The target is a DUF4351 domain-containing protein from Cyanophyceae.

Target sequence (residues unprefixed): MRESVIYQDILQKGIAQGLAQGLAQGLAQGFAQGEKQGEVAVILRQLHRFCGPINLEIESRIQSLSKPQLEELSKALLDFTKLADLQQWLDSH

Starting antibody Fv (heavy chain H:, light chain L:, each numbered sequentially): VH: QVQLVQSGAEVKKPGASVKVSCKASGYTFTDYSMHWVRQAPGQGLEWMGYINLDFGYTKYAQNFQDRVTMTRDTSISTAYMELSRLRSDDTAVYYCARRNNQIDGTYGLDYWGQGTTVTVSS VL: DIVMSQSPSSLSASVGDRVTITCKSSQSLFYEPYNKNYLAWYQQKPGKSPKLLIYWASDRESGVPDRFSGSGSGTDFTLTISSLQPEDFATYYCQQDYFGLTFGQGTKLEIK

Structure prediction before any mutation:
């Protein structure tokens, strides 16, 4: 999957940079960014299934959520049936 | 003042790859996504995808999903677009563009790079 | 995919003319919760990068002259230049981002 390829690319770059100098810091940043990238990708895929297509503006709002908020959204989306449900959730959070 | 400065023109052979850079200045780099748009000679604008510059999430237009990779280096405020397995019909000007997402203000691709000409020929 | 169709593909006009360019989308671009249409217009002069003119179908970007106006809703949109100036010679693109992001094929405006 394209997301898996991107995930591996980010990880490999973080490892390569960290080997010479600042290894632990570069690697930790690479992992944290990769984890959020994966969570967002899964949530957007699930939202597409439950709500249908979502526009780039709403994608951007989801990407700005914190990890705890993304975890809350991952549970809430199971009850969504339309885009308006997602919009209402975003407006209250 | 907002500026997006792209890397210089490239000449490539079919089957090669090209990597175009876009250096941003005059604003907080990670606050906006970076979009890539190309334009073949005499043709219209074609959206290729975007990258979230904060944590690297990407979305690619379907026609490019198998060949495009968008990355960034936040330490130098630079976004990159790499297109692989080049064909002659990839000859185009490639633009980076910043996206503004204000619902009650500017909304759209409000600043563009100067464009990078990529020529693919035998 | 939302297909954006512009009309005409090209036109010639004189300085001072009123010019109208239309853009039709294959699906509605109206988003009821915001009461807004996901439609923008860009101007591209020869050899230059595109420039944002209009967003939300009718809102003018800062620094864009008052002679440019956008209108329409749903699937049918219009860019109007009320009194054409020599610097308005350009190609104009509509763009949607309701689902994905696509441009119209462009309208080339030539000065007679």

Nothing here is measured in a lab: the structures and the effect of each swap are all computed predictions.

## Trial 1: H:Y57K

What happens when H:Y57K puts a lysine in CDR-H2?

The variant ranks lower, so the starting design remains the running best. The tyrosine lies against the target's Q37, V40, A41, L44 and Q63, a partly hydrophobic helical surface that probably suits a broad ring better than a flexible, charged chain. The lysine variant cannot be placed reliably, so its contacts are unknown.

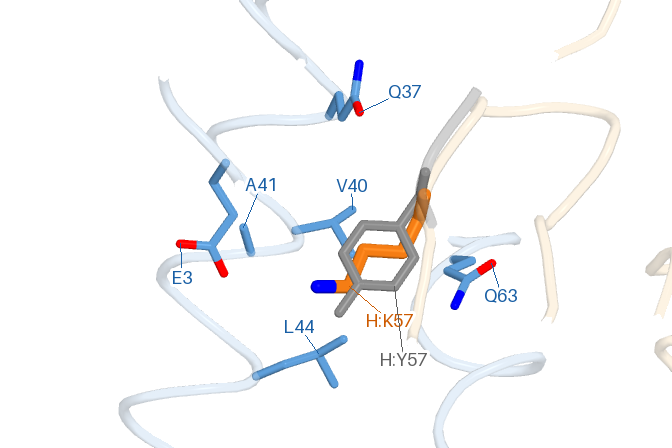
H:Y57K laid onto the earlier pose, with the old side chain gray, the new one orange, and target residues including Q37, V40, A41, L44 and Q63 blue. The close-ups each come from a single predicted structure, whose polar contacts are dashed; the text follows the consensus of the predictions, so the two can differ.

## Trial 2: H:G100N's light-chain position

How does the design respond to L:G100N in CDR-L3?

It ranks higher and becomes the running best. Both glycine and asparagine only graze the target's L56. Elsewhere, L:Y98 gains a backbone-to-backbone hydrogen bond with N55, L:Y31 meets Q87, and the H:F55 backbone bonds to Q37. The benefit may be indirect, with the loop settling once its flexible glycine is replaced.

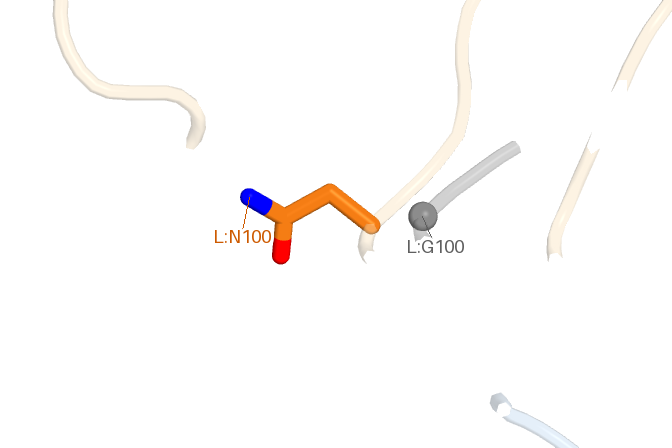
L:G100N, with no target residue near enough to draw.

## Trial 3: L:Y38N

What does L:Y38N do in CDR-L1?

This swap ranks far lower than the running best and is dropped. The tyrosine rests against the target's N55 and E57 and hydrogen-bonds to E57. Asparagine is polar too, but perhaps too short to do the same work. No dependable pose is available to check this.

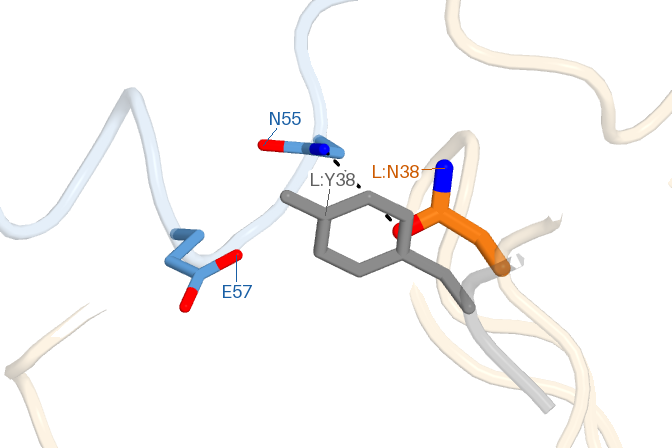
L:Y38N beside the target's N55 and E57.

## Trial 4: H:K59W

How does a large aromatic fare in CDR-H2, with H:K59W?

It ranks far lower, and the lysine stays. H:K59 forms a salt bridge with the target's E59, which neutral tryptophan cannot do. Losing that charge pairing is a likely cause, although the variant's placement is uncertain.

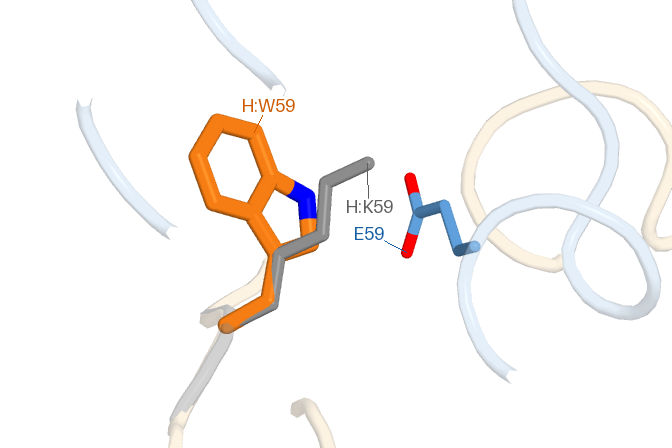
H:K59W laid onto the earlier pose, beside the target's E59.

## Trial 5: L:Y34L

What follows from trading a CDR-L1 ring for a branched chain in L:Y34L?

The result ranks higher, and the swap joins L:G100N in the running best. The tyrosine touches the target's E57, I58 and Q87 and hydrogen-bonds to Q87. Leucine keeps only the packing against Q87, while neighboring L:P33 gains contact with A84. The smaller side chain may let the loop sit more comfortably against that helix.

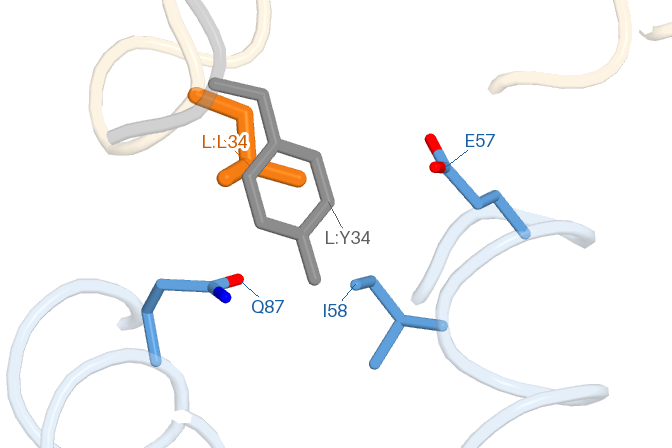
L:Y34L with the target's E57, I58 and Q87.

## Trial 6: L:D97T

Where does L:D97T, in CDR-L3, leave the design?

It ranks far lower, so the aspartate is kept. Either residue packs against the target's L56 and shares a backbone hydrogen bond with it, so the local contacts do not explain the drop. Farther away, L:K36 loses a salt bridge with E57 and L:Y31 loses its packing against Q87. These losses may outweigh new hydrogen bonds from the H:G56 backbone to Q37 and from H:R99 to S60.

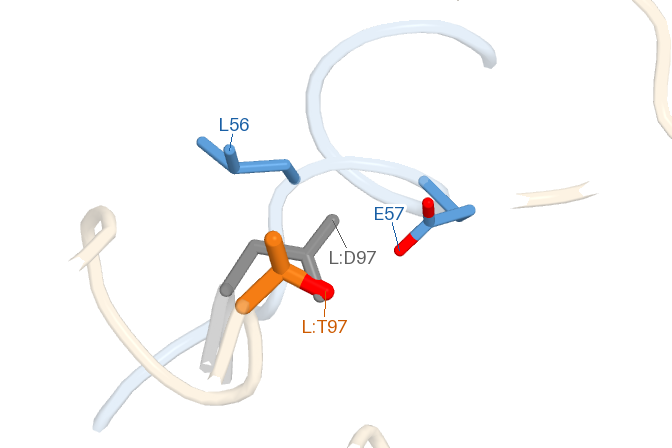
L:D97T next to the target's L56 and E57.

## Trial 7: H:K59T

What about a small polar residue in CDR-H2, with H:K59T?

The variant ranks far lower and is set aside. Lysine both lies against the target's E59 and pairs with its charge, whereas the threonine variant has no trustworthy pose. Since bulky tryptophan and small threonine fare alike, the missing positive charge seems a better explanation than size.

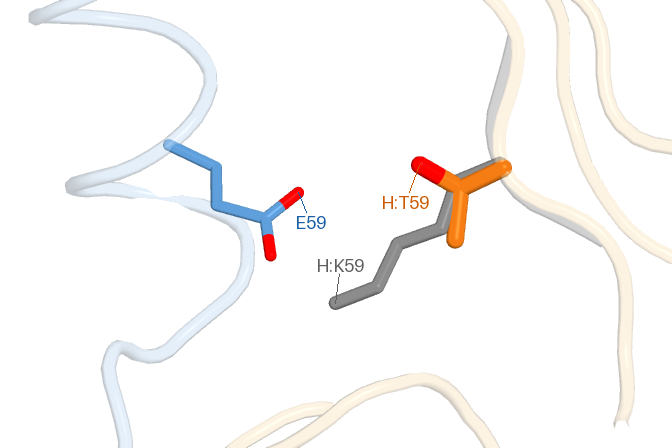
H:K59T superimposed on the earlier pose, near the target's E59.

## Trial 8: H:T58I

Does H:T58I, next door in CDR-H2, change the ranking?

The variant ranks about the same, and the running best keeps its threonine. Neither residue makes lasting contact with the target, which may be why this swap is tolerated between two sensitive neighbors.

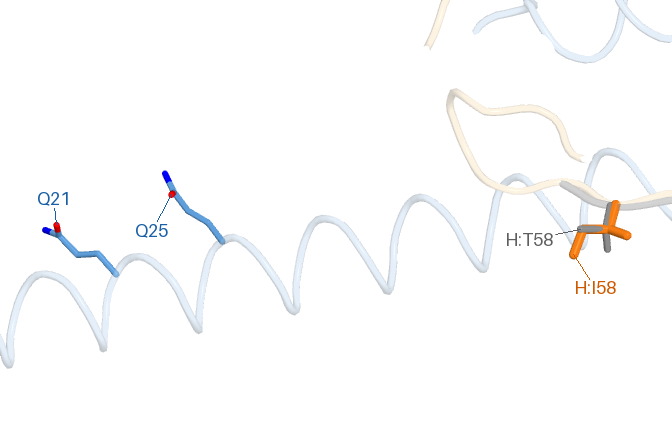
H:T58I with the target's Q21 and Q25.

## Trial 9: L:Y38S

How does serine compare with tyrosine in the CDR-L1 swap L:Y38S?

Serine ranks far lower and is not carried forward. It hydrogen-bonds to the target's N55 but gives up the ring's packing against N55 and E57, along with the bond to E57. Nearby contacts shift too: L:Y31 leaves Q87 for N55, L:P33 loses A84, L:L34 reaches I58 and L:Y98 meets P53. A hydroxyl apparently cannot stand in for the whole tyrosine.

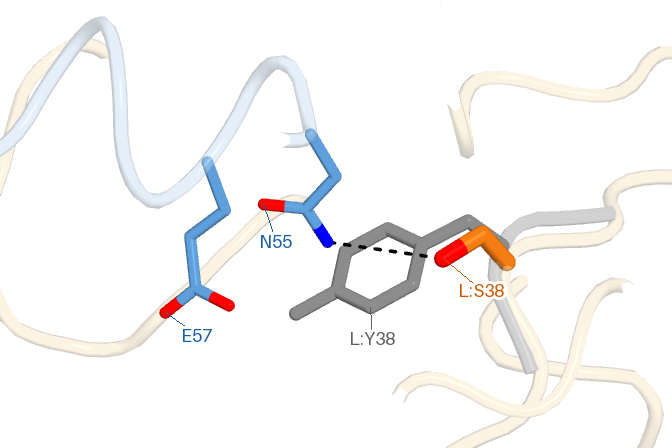
L:Y38S alongside the target's N55 and E57.

## Trial 10: L:Y38L

What if L:Y38L puts leucine at that position?

The design ranks far lower, leaving the running best unchanged. Leucine offers hydrophobic bulk, but has neither the flat ring that lies against the target's N55 and E57 nor the hydroxyl that bonds to E57. Those features probably matter, though the variant's own contacts cannot be assigned with confidence.

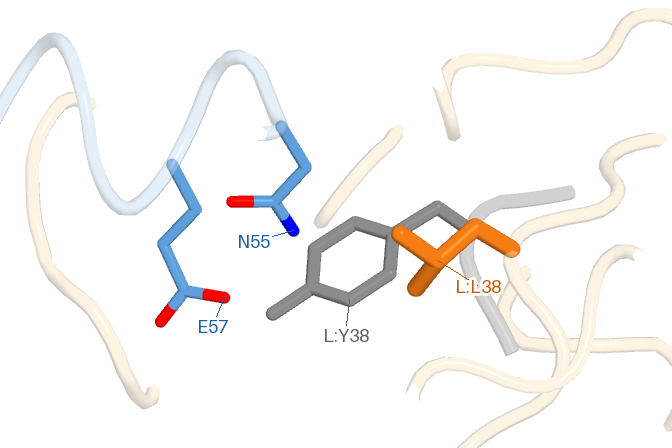
L:Y38L near the target's N55 and E57.

## Trial 11: L:Y31T

What is the effect of L:Y31T, elsewhere in CDR-L1?

It ranks far lower, and the tyrosine is retained. L:Y31 nestles against the target's I58, L83 and Q87 and hydrogen-bonds to Q87. Threonine is probably too short to span that hydrophobic patch and its polar edge, but the prediction gives no reliable pose for it.

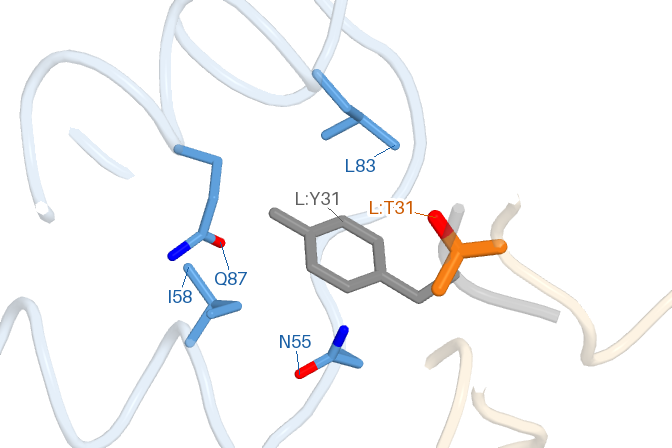
L:Y31T laid onto the earlier pose, with the target's N55, I58, L83 and Q87.

## Trial 12: H:R99F

How does H:R99F play out in CDR-H3?

Phenylalanine ranks higher and enters the running best. Both side chains touch the target's L56, and L:Y98 now also meets P53. A nonpolar ring is plausibly a better partner for leucine than arginine, whose charge is costly to shield from water.

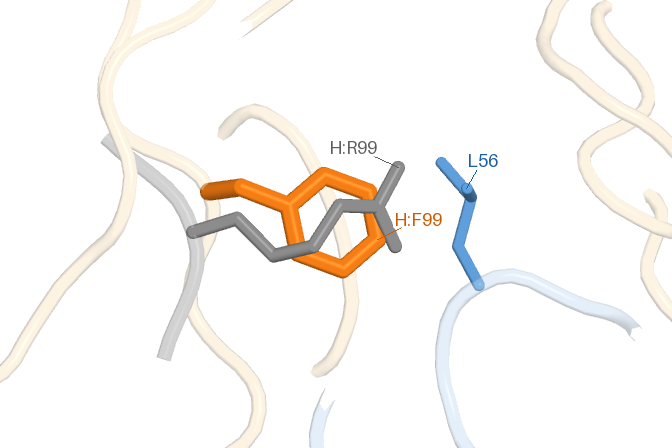
H:R99F beside the target's L56.

## Trial 13: L:D59S

Does removing a charge from CDR-L2 with L:D59S matter?

The ranking is essentially unchanged, and the swap is not kept. Neither aspartate nor serine consistently touches the target, so this charge seems to contribute little to the interface.

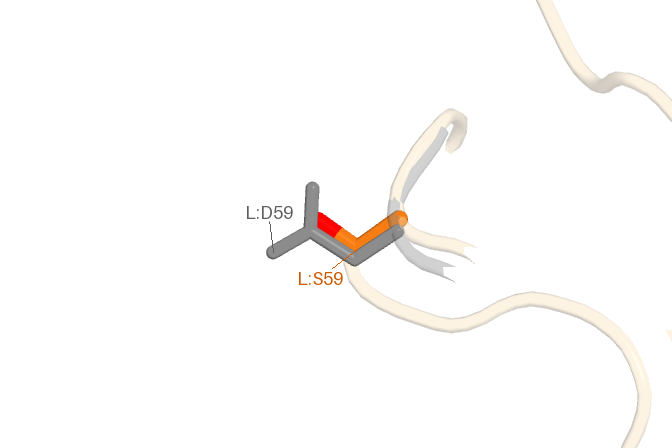
L:D59S, with no target residue close enough to show.

## Trial 14: L:Y38D

What comes of an acidic residue in CDR-L1, with L:Y38D?

This variant ranks far lower, so tyrosine stays. Like serine, aspartate hydrogen-bonds to the target's N55 but loses the ring's packing and the bond to E57. L:Y31 again trades Q87 for N55 and H:K59 loses its packing against E59, while H:Y50 meets L56 and L:L34 meets E57. Repulsion from E57 could contribute, but the neutral replacements also rank far lower, pointing to the missing tyrosine as the shared cause.

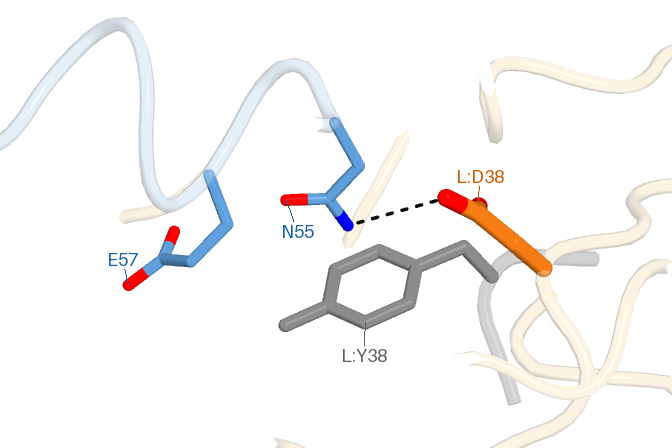
L:Y38D with the target's N55 and E57.

## Trial 15: H:F55Y

What does an added hydroxyl do in the CDR-H2 swap H:F55Y?

The design ranks lower, and phenylalanine remains. Both rings lie against the target's Q33, K36, Q37, V40 and Q63. Tyrosine adds a hydrogen bond to the backbone of Q63, but the bond from its own backbone to Q37 is lost. Accommodating the hydroxyl may nudge the loop out of a better position.

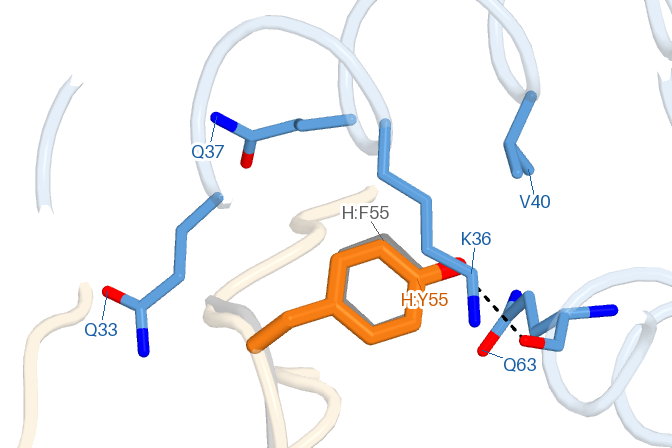
H:F55Y among the target's Q33, K36, Q37, V40 and Q63.

## The overall best

Which design comes out on top?

The one carrying L:G100N, L:Y34L and H:R99F ranks far higher than the start, and its interface is predicted with confidence.

Its sequence: VH: QVQLVQSGAEVKKPGASVKVSCKASGYTFTDYSMHWVRQAPGQGLEWMGYINLDFGYTKYAQNFQDRVTMTRDTSISTAYMELSRLRSDDTAVYYCARFNNQIDGTYGLDYWGQGTTVTVSS VL: DIVMSQSPSSLSASVGDRVTITCKSSQSLFYEPLNKNYLAWYQQKPGKSPKLLIYWASDRESGVPDRFSGSGSGTDFTLTISSLQPEDFATYYCQQDYFNLTFGQGTKLEIK

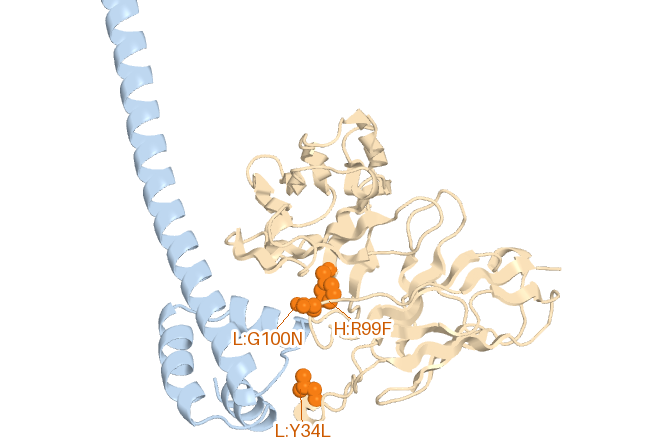
The whole final complex, with the target pale blue, the binder pale orange and the side chains that differ from the start as orange spheres.

## What the target wants

What do the predictions favor in a binder?

On the heavy chain, they favor aromatic rings at H:F55 and H:Y57 against the helical surface around Q37 and V40, a positive charge at H:K59 opposite E59, and a nonpolar ring at H:F99 against L56. H:Y50 and H:N52 supply modelled hydrogen bonds to Q63, though no swap tests them.

On the light chain, they favor tyrosines that both pack and hydrogen-bond: L:Y38 against N55 and E57, and L:Y31 against I58, L83 and Q87. They also prefer aspartate to threonine at L:D97, leucine to tyrosine at L:L34 and asparagine to glycine at L:N100, possibly through effects on other residues' contacts.

The predictions argue against replacing H:Y57, L:Y31 or L:Y38 with nonaromatic residues, neutralizing H:K59, or adding a hydroxyl to H:F55. The swaps at H:T58 and L:D59, which lack steady contact with the target, make little predicted difference.